Substitutions in a nanobody modelled against a putative plasmid maintenance killer protein

The target, a putative plasmid maintenance system killer protein from Advenella mimigardefordensis, has the sequence: MIKSFIHKGLKKFFETGSTAGISAVHAKKLSRMLAVLDELSDIAELNGLWNCHQLIGDRFAQWSLTVSGNWRITFEFENSNVFLVNYEDYH

The starting binder is a 124-residue nanobody (VHH): EVQLVESGGGLVQPGGSLRLSCAASGRADDIRTKGWYRQAPGKGRELVAGIAGRNGRVGYADSVKGRFTISRDNAKNTLYLQMNSLRPEDTAVYYCAFIGIGEKSDHYEYYTYWGQGTLVTVSS

Predicted structure:
């Protein structure tokens, strides 16, 4: 279950379906990704999906999913809950 | 607000061991990650080891994996780094860092507390 967000626009999209704060091109994929994250019970369920991997360095507590190009969903996972969901452009 | 104080640095011969301590004091809500970083002369600061979440998931830089061990004592609010099989390239100032989150009105933001550092020198 998703418990919290870093990204305001993604939170609004999750709660209301409004695309005002996200890329409209990503909307269908983001909706699918958020639905999977909201029902996630074990991080291993994401193995092989959207290049799911744990980040390194000062972000090693976070997981990453590829949206498109350089765009990522990042989050923390603990006890079947998803925290601090962010939507960010990597460089 | 959290204050971090590192200790346990010093001069050691190659192959030796040191144990670093990071004593934390003050008030901090919602610390997500605790870690050890290092900065060698002329280099950028890099993560050495980190521990995250209530489960205590650990991560290590490839260069220290198998030689360094991070641990914590929550009762003493202290973070440790056991450094074994030390090499000259491990010479650096070692920093303790705590990464927390702050709640804003409609979202969350990360912030980091840093210690002042403790010098480790590995030389024959």
């Amino acid at each position: 279950m998703i418990k919290s967000f870093i990204h305001k626009g993604l939170k609004k999209f999750f709660e209301t379906g409004s695309t005002a704060g996200i890329s409209a091109v990503h909307a269908k994929k983001l909706s699918r990704m958020l639905a999977v994250l909201d029902e996630l019970s074990d991080i291993a369920e994401l193995n092989g999906l959207w290049n799911c991997h744990q980040l390194i360095g000062d972000r090693f507590a976070q997981w990453s999913l590829t949206v498109s190009g350089n765009w990522r969903i990042t989050f923390e996972f603990e006890n079947s809950n998803v925290f601090l969901v962010n939507y960010e452009d990597y460089h | 607000e959290v204050q971090l104080v590192e200790s346990g640095g010093g001069l050691v011969q190659p192959g030796g061991s040191l144990r670093l301590s990071c004593a934390a004091s003050g008030r901090a809500d919602d610390i997500r990650t605790k870690g050890w970083y290092r900065q060698a002369p002329g280099k950028g600061r890099e993560l050495v080891a980190g521990i995250a979440g209530r489960n205590g998931r650990v991560g290590y830089a490839d260069s220290v994996k198998g030689r360094f061990t991070i641990s914590r004592d929550n009762a003493k609010n202290t973070l440790y780094l056991q450094m074994n099989s030390l090499r000259p390239e491990d010479t650096a100032v070692y920093y303790c860092a705590f990464i927390g989150i702050g709640e804003k009105s409609d979202h969350y933001e990360y912030y980091t507390y840093w210690g002042q550092g403790t010098l480790v020198t590995v030389s024959s």

The site on the target comprises loop residues Ser4 to Ile6, Gln54, Ile56 to Asp58, Phe60, Ala61 and Leu84, helix residues Lys8 and Lys11, and strand residues Gln62, Trp63, Glu76, Glu78 and Phe83. Numbering runs sequentially along each chain, not by an antibody scheme. All structures and binding outcomes here are computational predictions, and none comes from an assay. Each mutant is made from, and compared with, the best design so far.

Ile99→Lys, applied to CDR3 of the starting binder, yields a tighter predicted binder. The starting design has no reliable placement on the target, whereas Lys99 forms a salt bridge with target Asp58 and a hydrogen bond to its backbone. Isoleucine can do neither, so the amine plausibly anchors the complex. Lys99 is carried forward.

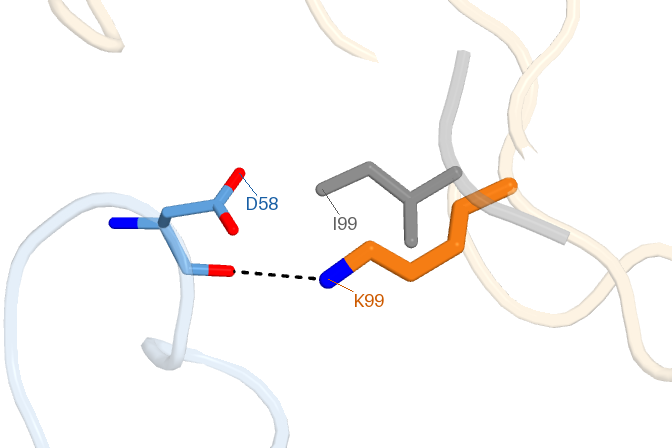
Ile99→Lys beside target Asp58, with the old side chain gray, the new one orange and target residues blue. In every panel, a dashed line is a polar contact in that particular model; some don't hold up in repeat predictions, and the text doesn't count them.

Lys99→Asn with Tyr108→Met, both in CDR3, seems to hurt predicted binding, and the placement becomes uncertain. Asparagine lacks the charge to pair with target Asp58. Tyr108 lies against target Ser4 and Leu84 and makes a backbone hydrogen bond with Phe5, which the lost ring may help to position. Either substitution could be responsible.

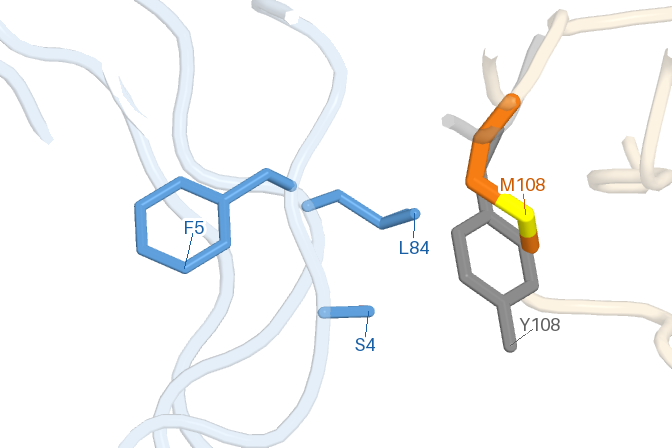
Tyr108→Met, overlaid on the earlier design's pose, with target Ser4, Phe5 and Leu84.

The mutant combining Arg32→Gly in CDR1 and Tyr110→Asn in CDR3 is modelled as a much weaker binder. Both original side chains touch target Leu84, and Tyr110 also meets Ile6 and hydrogen-bonds to Glu76. The smaller replacements offer far less surface to this hydrophobic patch, and no dependable complex emerges.

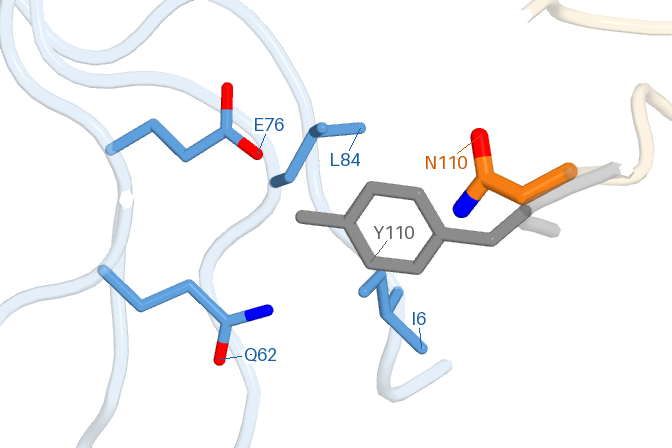
Tyr110→Asn, overlaid on the earlier design's pose, with target Ile6, Gln62, Glu76 and Leu84.

For Ile51→Phe in CDR2, predicted binding holds steady. Either side chain only grazes target Phe60. Binder Arg32 gains a salt bridge to target Glu78 and binder Ala52 a contact with target Ala61, but these bring no net benefit, and Ile51 stays.

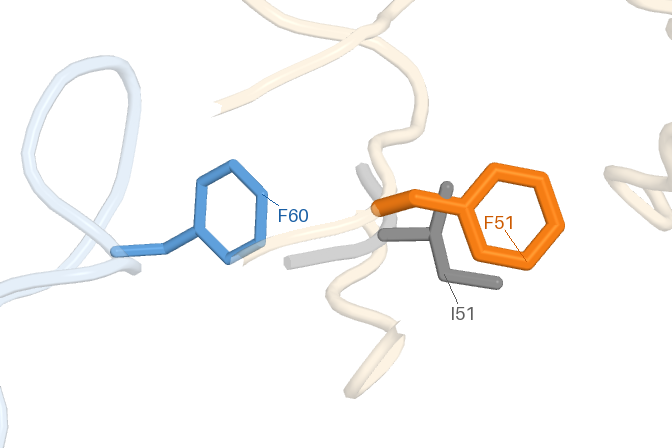
Ile51→Phe near target Phe60.

Arg32→Phe and Tyr110→Phe, applied together, yield a far looser predicted binder with no settled position. Both rings could in principle cover target Leu84. However, the mutant gives up the arginine's charge and the tyrosine hydroxyl that can bond to target Glu76, which suggests that hydrophobic bulk is not enough here.

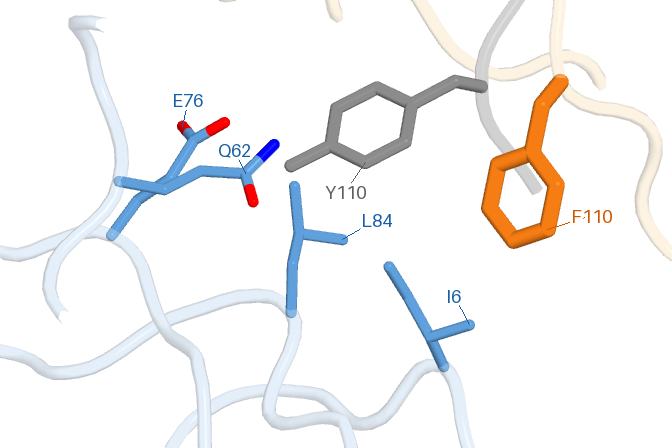
Tyr110→Phe, overlaid on the earlier design's pose, with target Ile6, Gln62, Glu76 and Leu84.

Tyr110→Phe alone seems to hurt predicted binding severely. Only the hydroxyl is removed, yet the model can no longer place the binder with confidence. The hydrogen bond to target Glu76 therefore appears important. Losing Tyr110 could account for both double mutants involving Arg32, leaving that residue's own contribution unresolved.

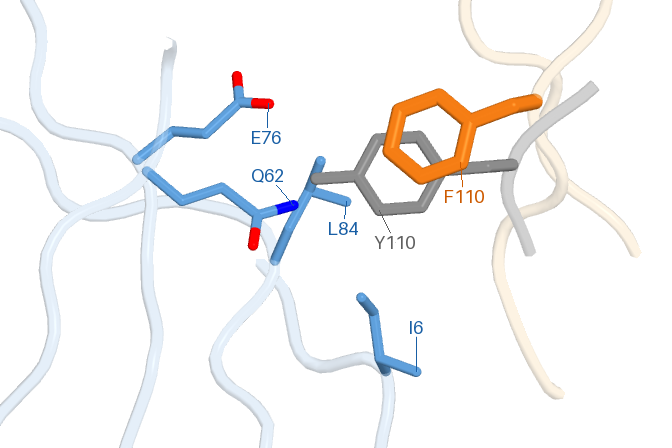
Tyr110→Phe among target Ile6, Gln62, Glu76 and Leu84.

The Ile51→Pro mutant, modelled with the target, is seemingly a much weaker binder. Its placement is unreliable, which the loss of a marginal contact with target Phe60 hardly explains. Since phenylalanine is tolerated here, the likelier cause is that proline, rigid and lacking a backbone NH, distorts the base of CDR2.

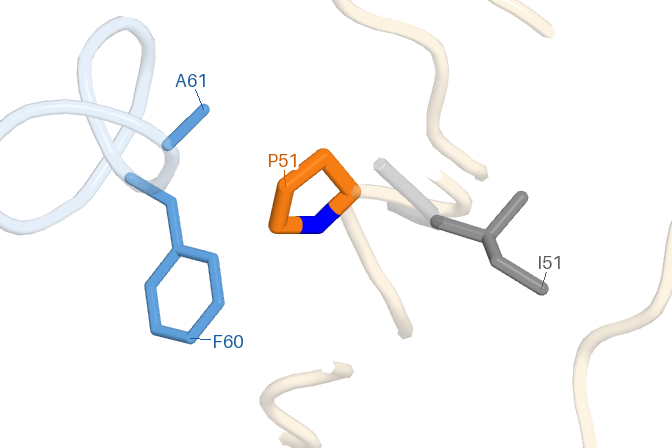
Ile51→Pro near target Phe60 and Ala61.

With Arg57→Leu in CDR2 and Asp106→Gly in CDR3, expected binding is essentially unchanged. Arg57 hydrogen-bonds to the backbone of target Phe60 and Ala61, whereas leucine merely brushes these and Gln54. Asp106 rests against target Lys8 and bonds through its backbone to Lys11, while glycine keeps no lasting contact. These interactions appear dispensable in this combination, but the mutant is not retained.

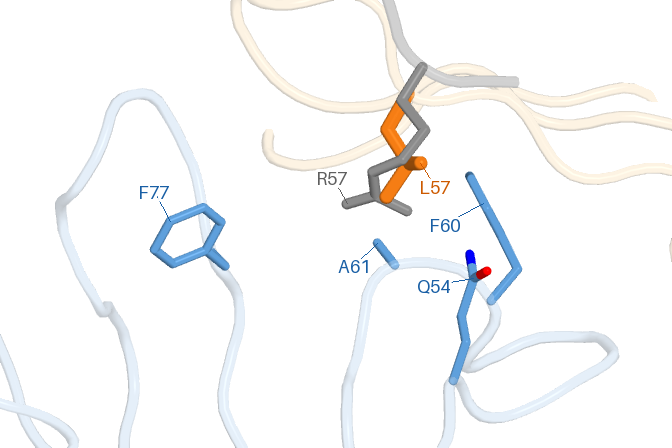
Arg57→Leu with target Gln54, Phe60, Ala61 and Phe77.

Gly53→Ser in CDR2, applied with Asp106→Tyr, yields a much looser predicted binder that cannot be reliably placed. Gly53 lies at the fringe of target Glu78, and Asp106 beside target Lys8 and Lys11. As glycine is accepted at 106, crowding by tyrosine is more plausible than a need for the acid, although Ser53 may contribute.

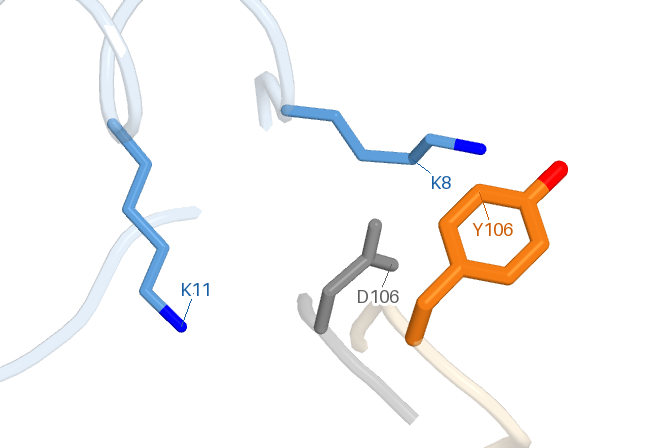
Asp106→Tyr, overlaid on the earlier design's pose, with target Lys8 and Lys11.

Gly59→Leu in CDR2 seems not to matter for predicted binding. Leucine turns a glancing contact with target Phe60 into real hydrophobic packing, but binder Arg57 loses its hydrogen bond to the backbone of target Ala61. Gain and loss may cancel, and the substitution is not kept.

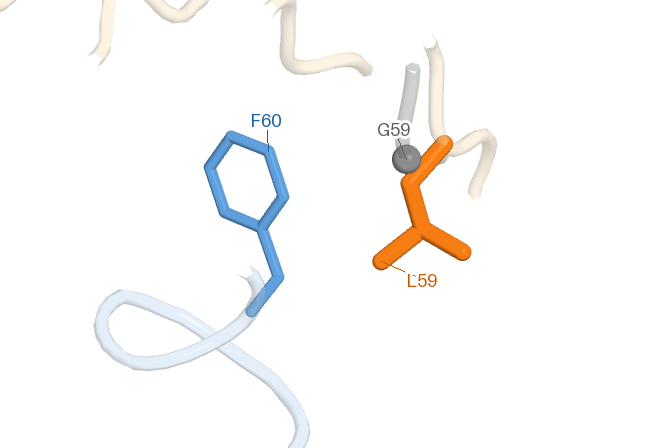
Gly59→Leu beside target Phe60.

The mutant carrying Ile101→Arg and Asp106→Asn, both in CDR3, is modelled as a far weaker binder with no trustworthy pose. Ile101 sits against target Leu84, a neighbour likely to suit a long, charged side chain poorly. Asparagine removes a negative charge near target Lys8 and Lys11, but so does the tolerated glycine. Suspicion thus leans toward Arg101, though it is not isolated.

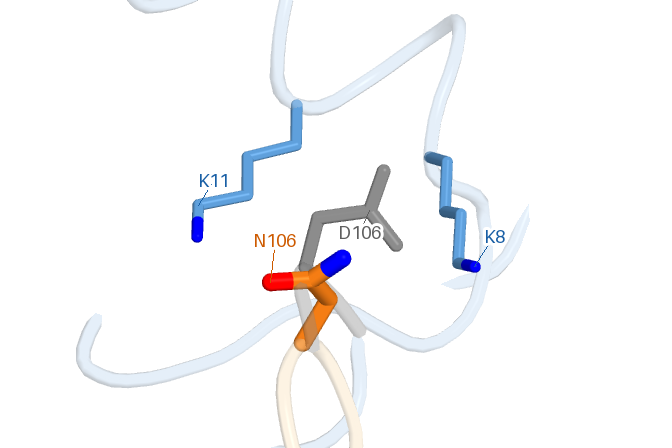
Asp106→Asn beside target Lys8 and Lys11.

For Arg57→Lys together with Gly59→Arg, predicted binding deteriorates and the pose becomes doubtful. Lysine has fewer donors than arginine for the backbone of target Phe60 and Ala61, although leucine, with none in its side chain, is tolerated. The new charge at 59, beside the Phe60 ring, may be the larger problem.

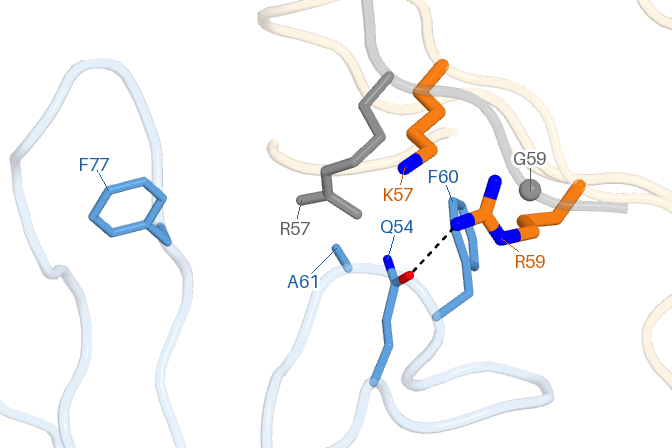
Arg57→Lys and Gly59→Arg with target Gln54, Phe60, Ala61 and Phe77.

Val58→Leu and Gly59→Tyr, applied to CDR2, yield a tighter predicted binder. Position 58 gives up its faint contact with target Phe60. Tyr59, in contrast, spreads across target Ile56, Gly57 and Phe60 and hydrogen-bonds to the Gly57 backbone. A ring with a polar tip suits this loop's mix of hydrophobic surface and exposed backbone, though Leu58 may help indirectly. Both are carried forward.

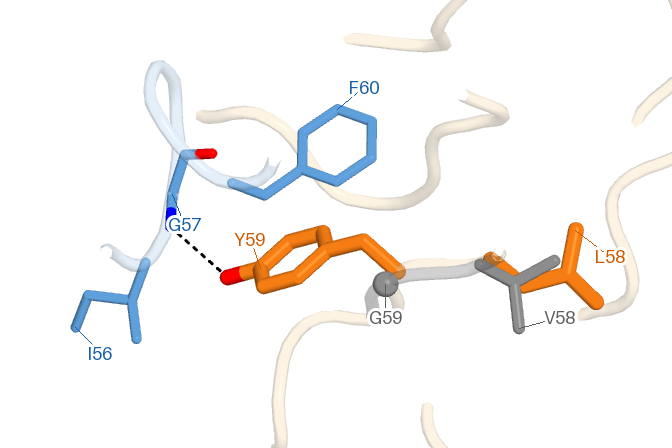
Gly59→Tyr and Val58→Leu with target Ile56, Gly57 and Phe60.

Ile101→Thr seems to help predicted binding. Threonine preserves the contact with target Leu84, and binder Arg32 now also reaches target Phe83. The smaller branched side chain may let neighbouring residues settle closer, which would fit the poor result with Arg101. Thr101 is retained.

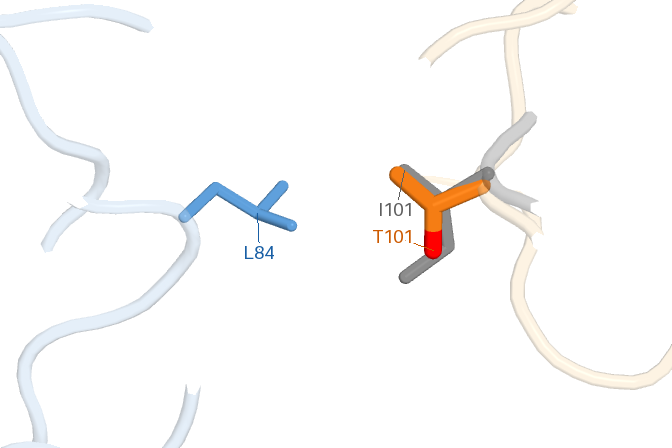
Ile101→Thr beside target Leu84.

The mutant with Gly53→Val and Tyr59→Gly is seemingly no different as a binder in the model. Val53 has no persistent target contact, and Gly59 only skims target Phe60. Binder Ala52 loses its contact with Phe60, and binder Arg54 its backbone bond to target Glu78. Binder Arg57 meanwhile gains packing and a hydrogen bond with target Gln54, perhaps compensating. Tyr59 is thus not indispensable, but the best design so far keeps it, along with Gly53.

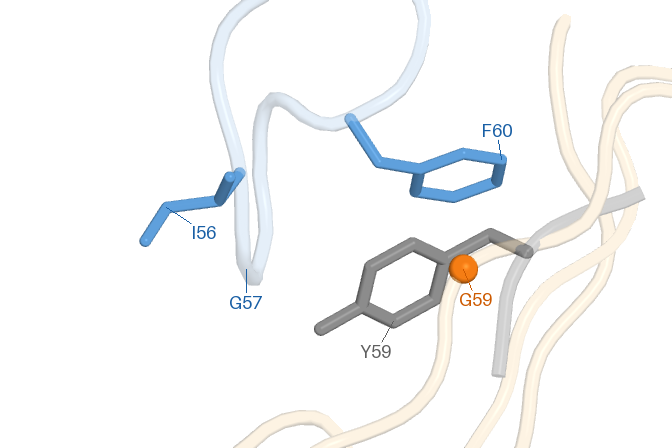
Tyr59→Gly with target Ile56, Gly57 and Phe60.

With Gly50→Leu and Arg54→Gln, both in CDR2, predicted binding deteriorates sharply and no clear pose remains. Gly50 just reaches target Phe60, so leucine may crowd that ring. Arg54 lies along target Glu78 and bonds to it through the binder backbone. Glutamine could keep that bond but offers the acid no opposite charge. The two effects cannot be separated.

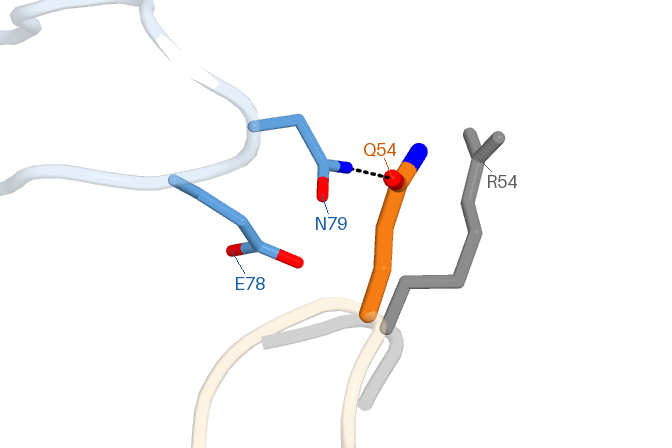
Arg54→Gln near target Glu78 and Asn79.

His107→Asn, applied to CDR3, yields a looser predicted binder. Asparagine still touches target Ile6 and Lys8 and even adds a hydrogen bond to the Ile6 backbone, but binder Asp106 loses its contact with Lys8. The histidine ring may fill this space and support the loop better, outweighing the extra bond.

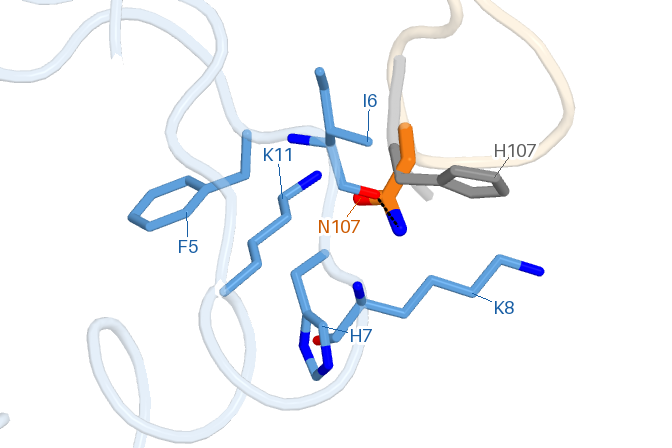
His107→Asn among target Phe5, Ile6, His7, Lys8 and Lys11.

Gly100→Thr with Gly102→Val, in CDR3, seems to help predicted binding. Neither position touches the target consistently before or after, so contacts do not explain the gain. Replacing flexible glycines with β-branched residues may stiffen the loop in its bound shape. Both substitutions are carried forward.

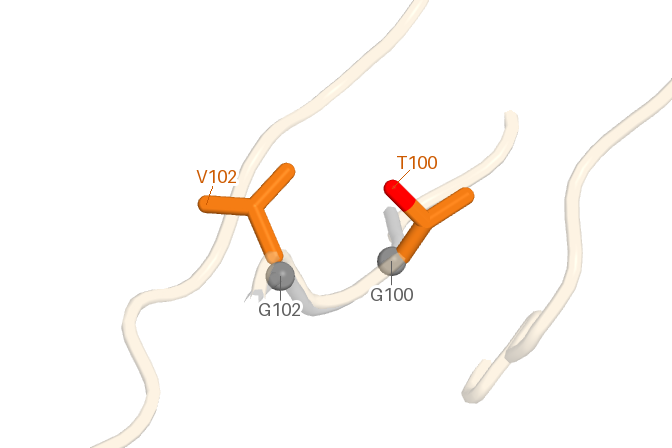
Gly100→Thr and Gly102→Val, with no target residue close enough to be drawn.

The mutant combining Gly50→Thr and Tyr59→Ile is modelled as a much weaker binder, and its placement is uncertain. Isoleucine cannot reproduce the tyrosine's hydrogen bond to target Gly57 or its flat contact with Phe60. Yet glycine and leucine are tolerated at 59, and both mutants that enlarge Gly50 fare badly. Crowding of Phe60 from position 50 is a reasonable but unproven inference.

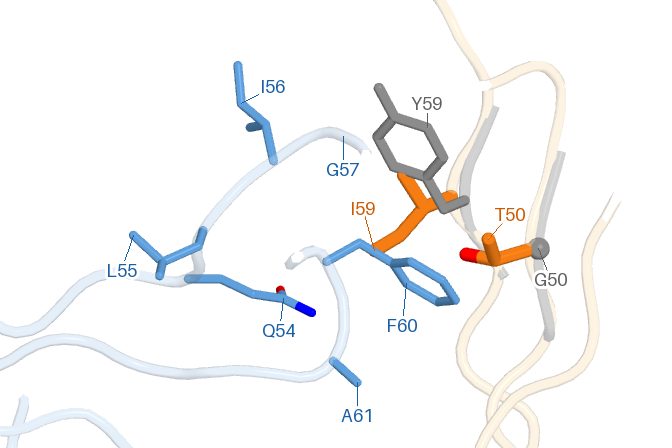
Tyr59→Ile and Gly50→Thr, overlaid on the earlier design's pose, with target Gln54 to Gly57, Phe60 and Ala61.

The best design overall carries Val58→Leu, Gly59→Tyr, Ile99→Lys, Gly100→Thr, Ile101→Thr and Gly102→Val. It is predicted to bind far better than the starting design, with a confidently modelled interface, and its sequence is: EVQLVESGGGLVQPGGSLRLSCAASGRADDIRTKGWYRQAPGKGRELVAGIAGRNGRLYYADSVKGRFTISRDNAKNTLYLQMNSLRPEDTAVYYCAFKTTVEKSDHYEYYTYWGQGTLVTVSS

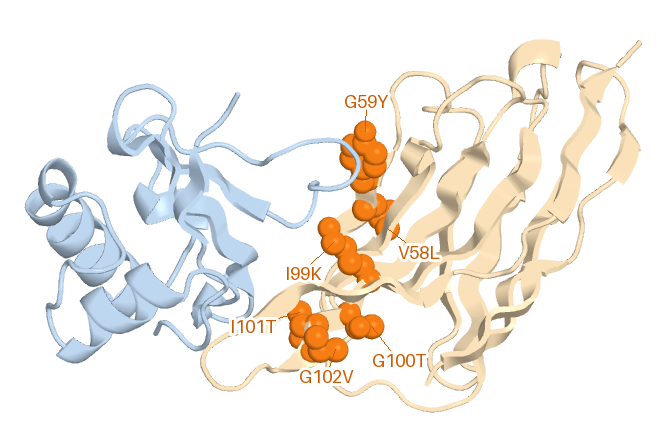
The final complex, with the target pale blue, the binder pale orange and side chains that differ from the start as orange spheres.

The predictions favor a binder that holds two target regions with both polar anchors and packing. At the first, target Asp58 calls for a positive side chain, supplied by binder Lys99 and supported by a hydrogen bond from framework Tyr37. Nearby target Phe60 is surrounded by binder Thr33, framework Leu47, Ala52 and Tyr59. Binder Tyr59 and Arg57 also bond to this loop's backbone, though each can be replaced in some combinations.

At the second region, target Ile6 and Leu84 favor a tyrosine at binder position 110, where the hydroxyl reaches target Gln62 and Glu76. Binder Arg32 adds a salt bridge to Glu76 and contacts with target Phe83 and Leu84. Binder Tyr108 pairs its backbone with target Phe5, histidine is preferred to asparagine at 107, and a compact threonine suits 101. Threonine at 100 and valine at 102 are favored together, despite making no steady contact.

The clearest changes to avoid, in these models, are loss of the Tyr110 hydroxyl and proline at 51. Enlarging Gly50, removing the charge at 54 or 99, placing arginine at 59 or 101, and adding bulk at 106 also look unfavorable, although each was tested only alongside another substitution.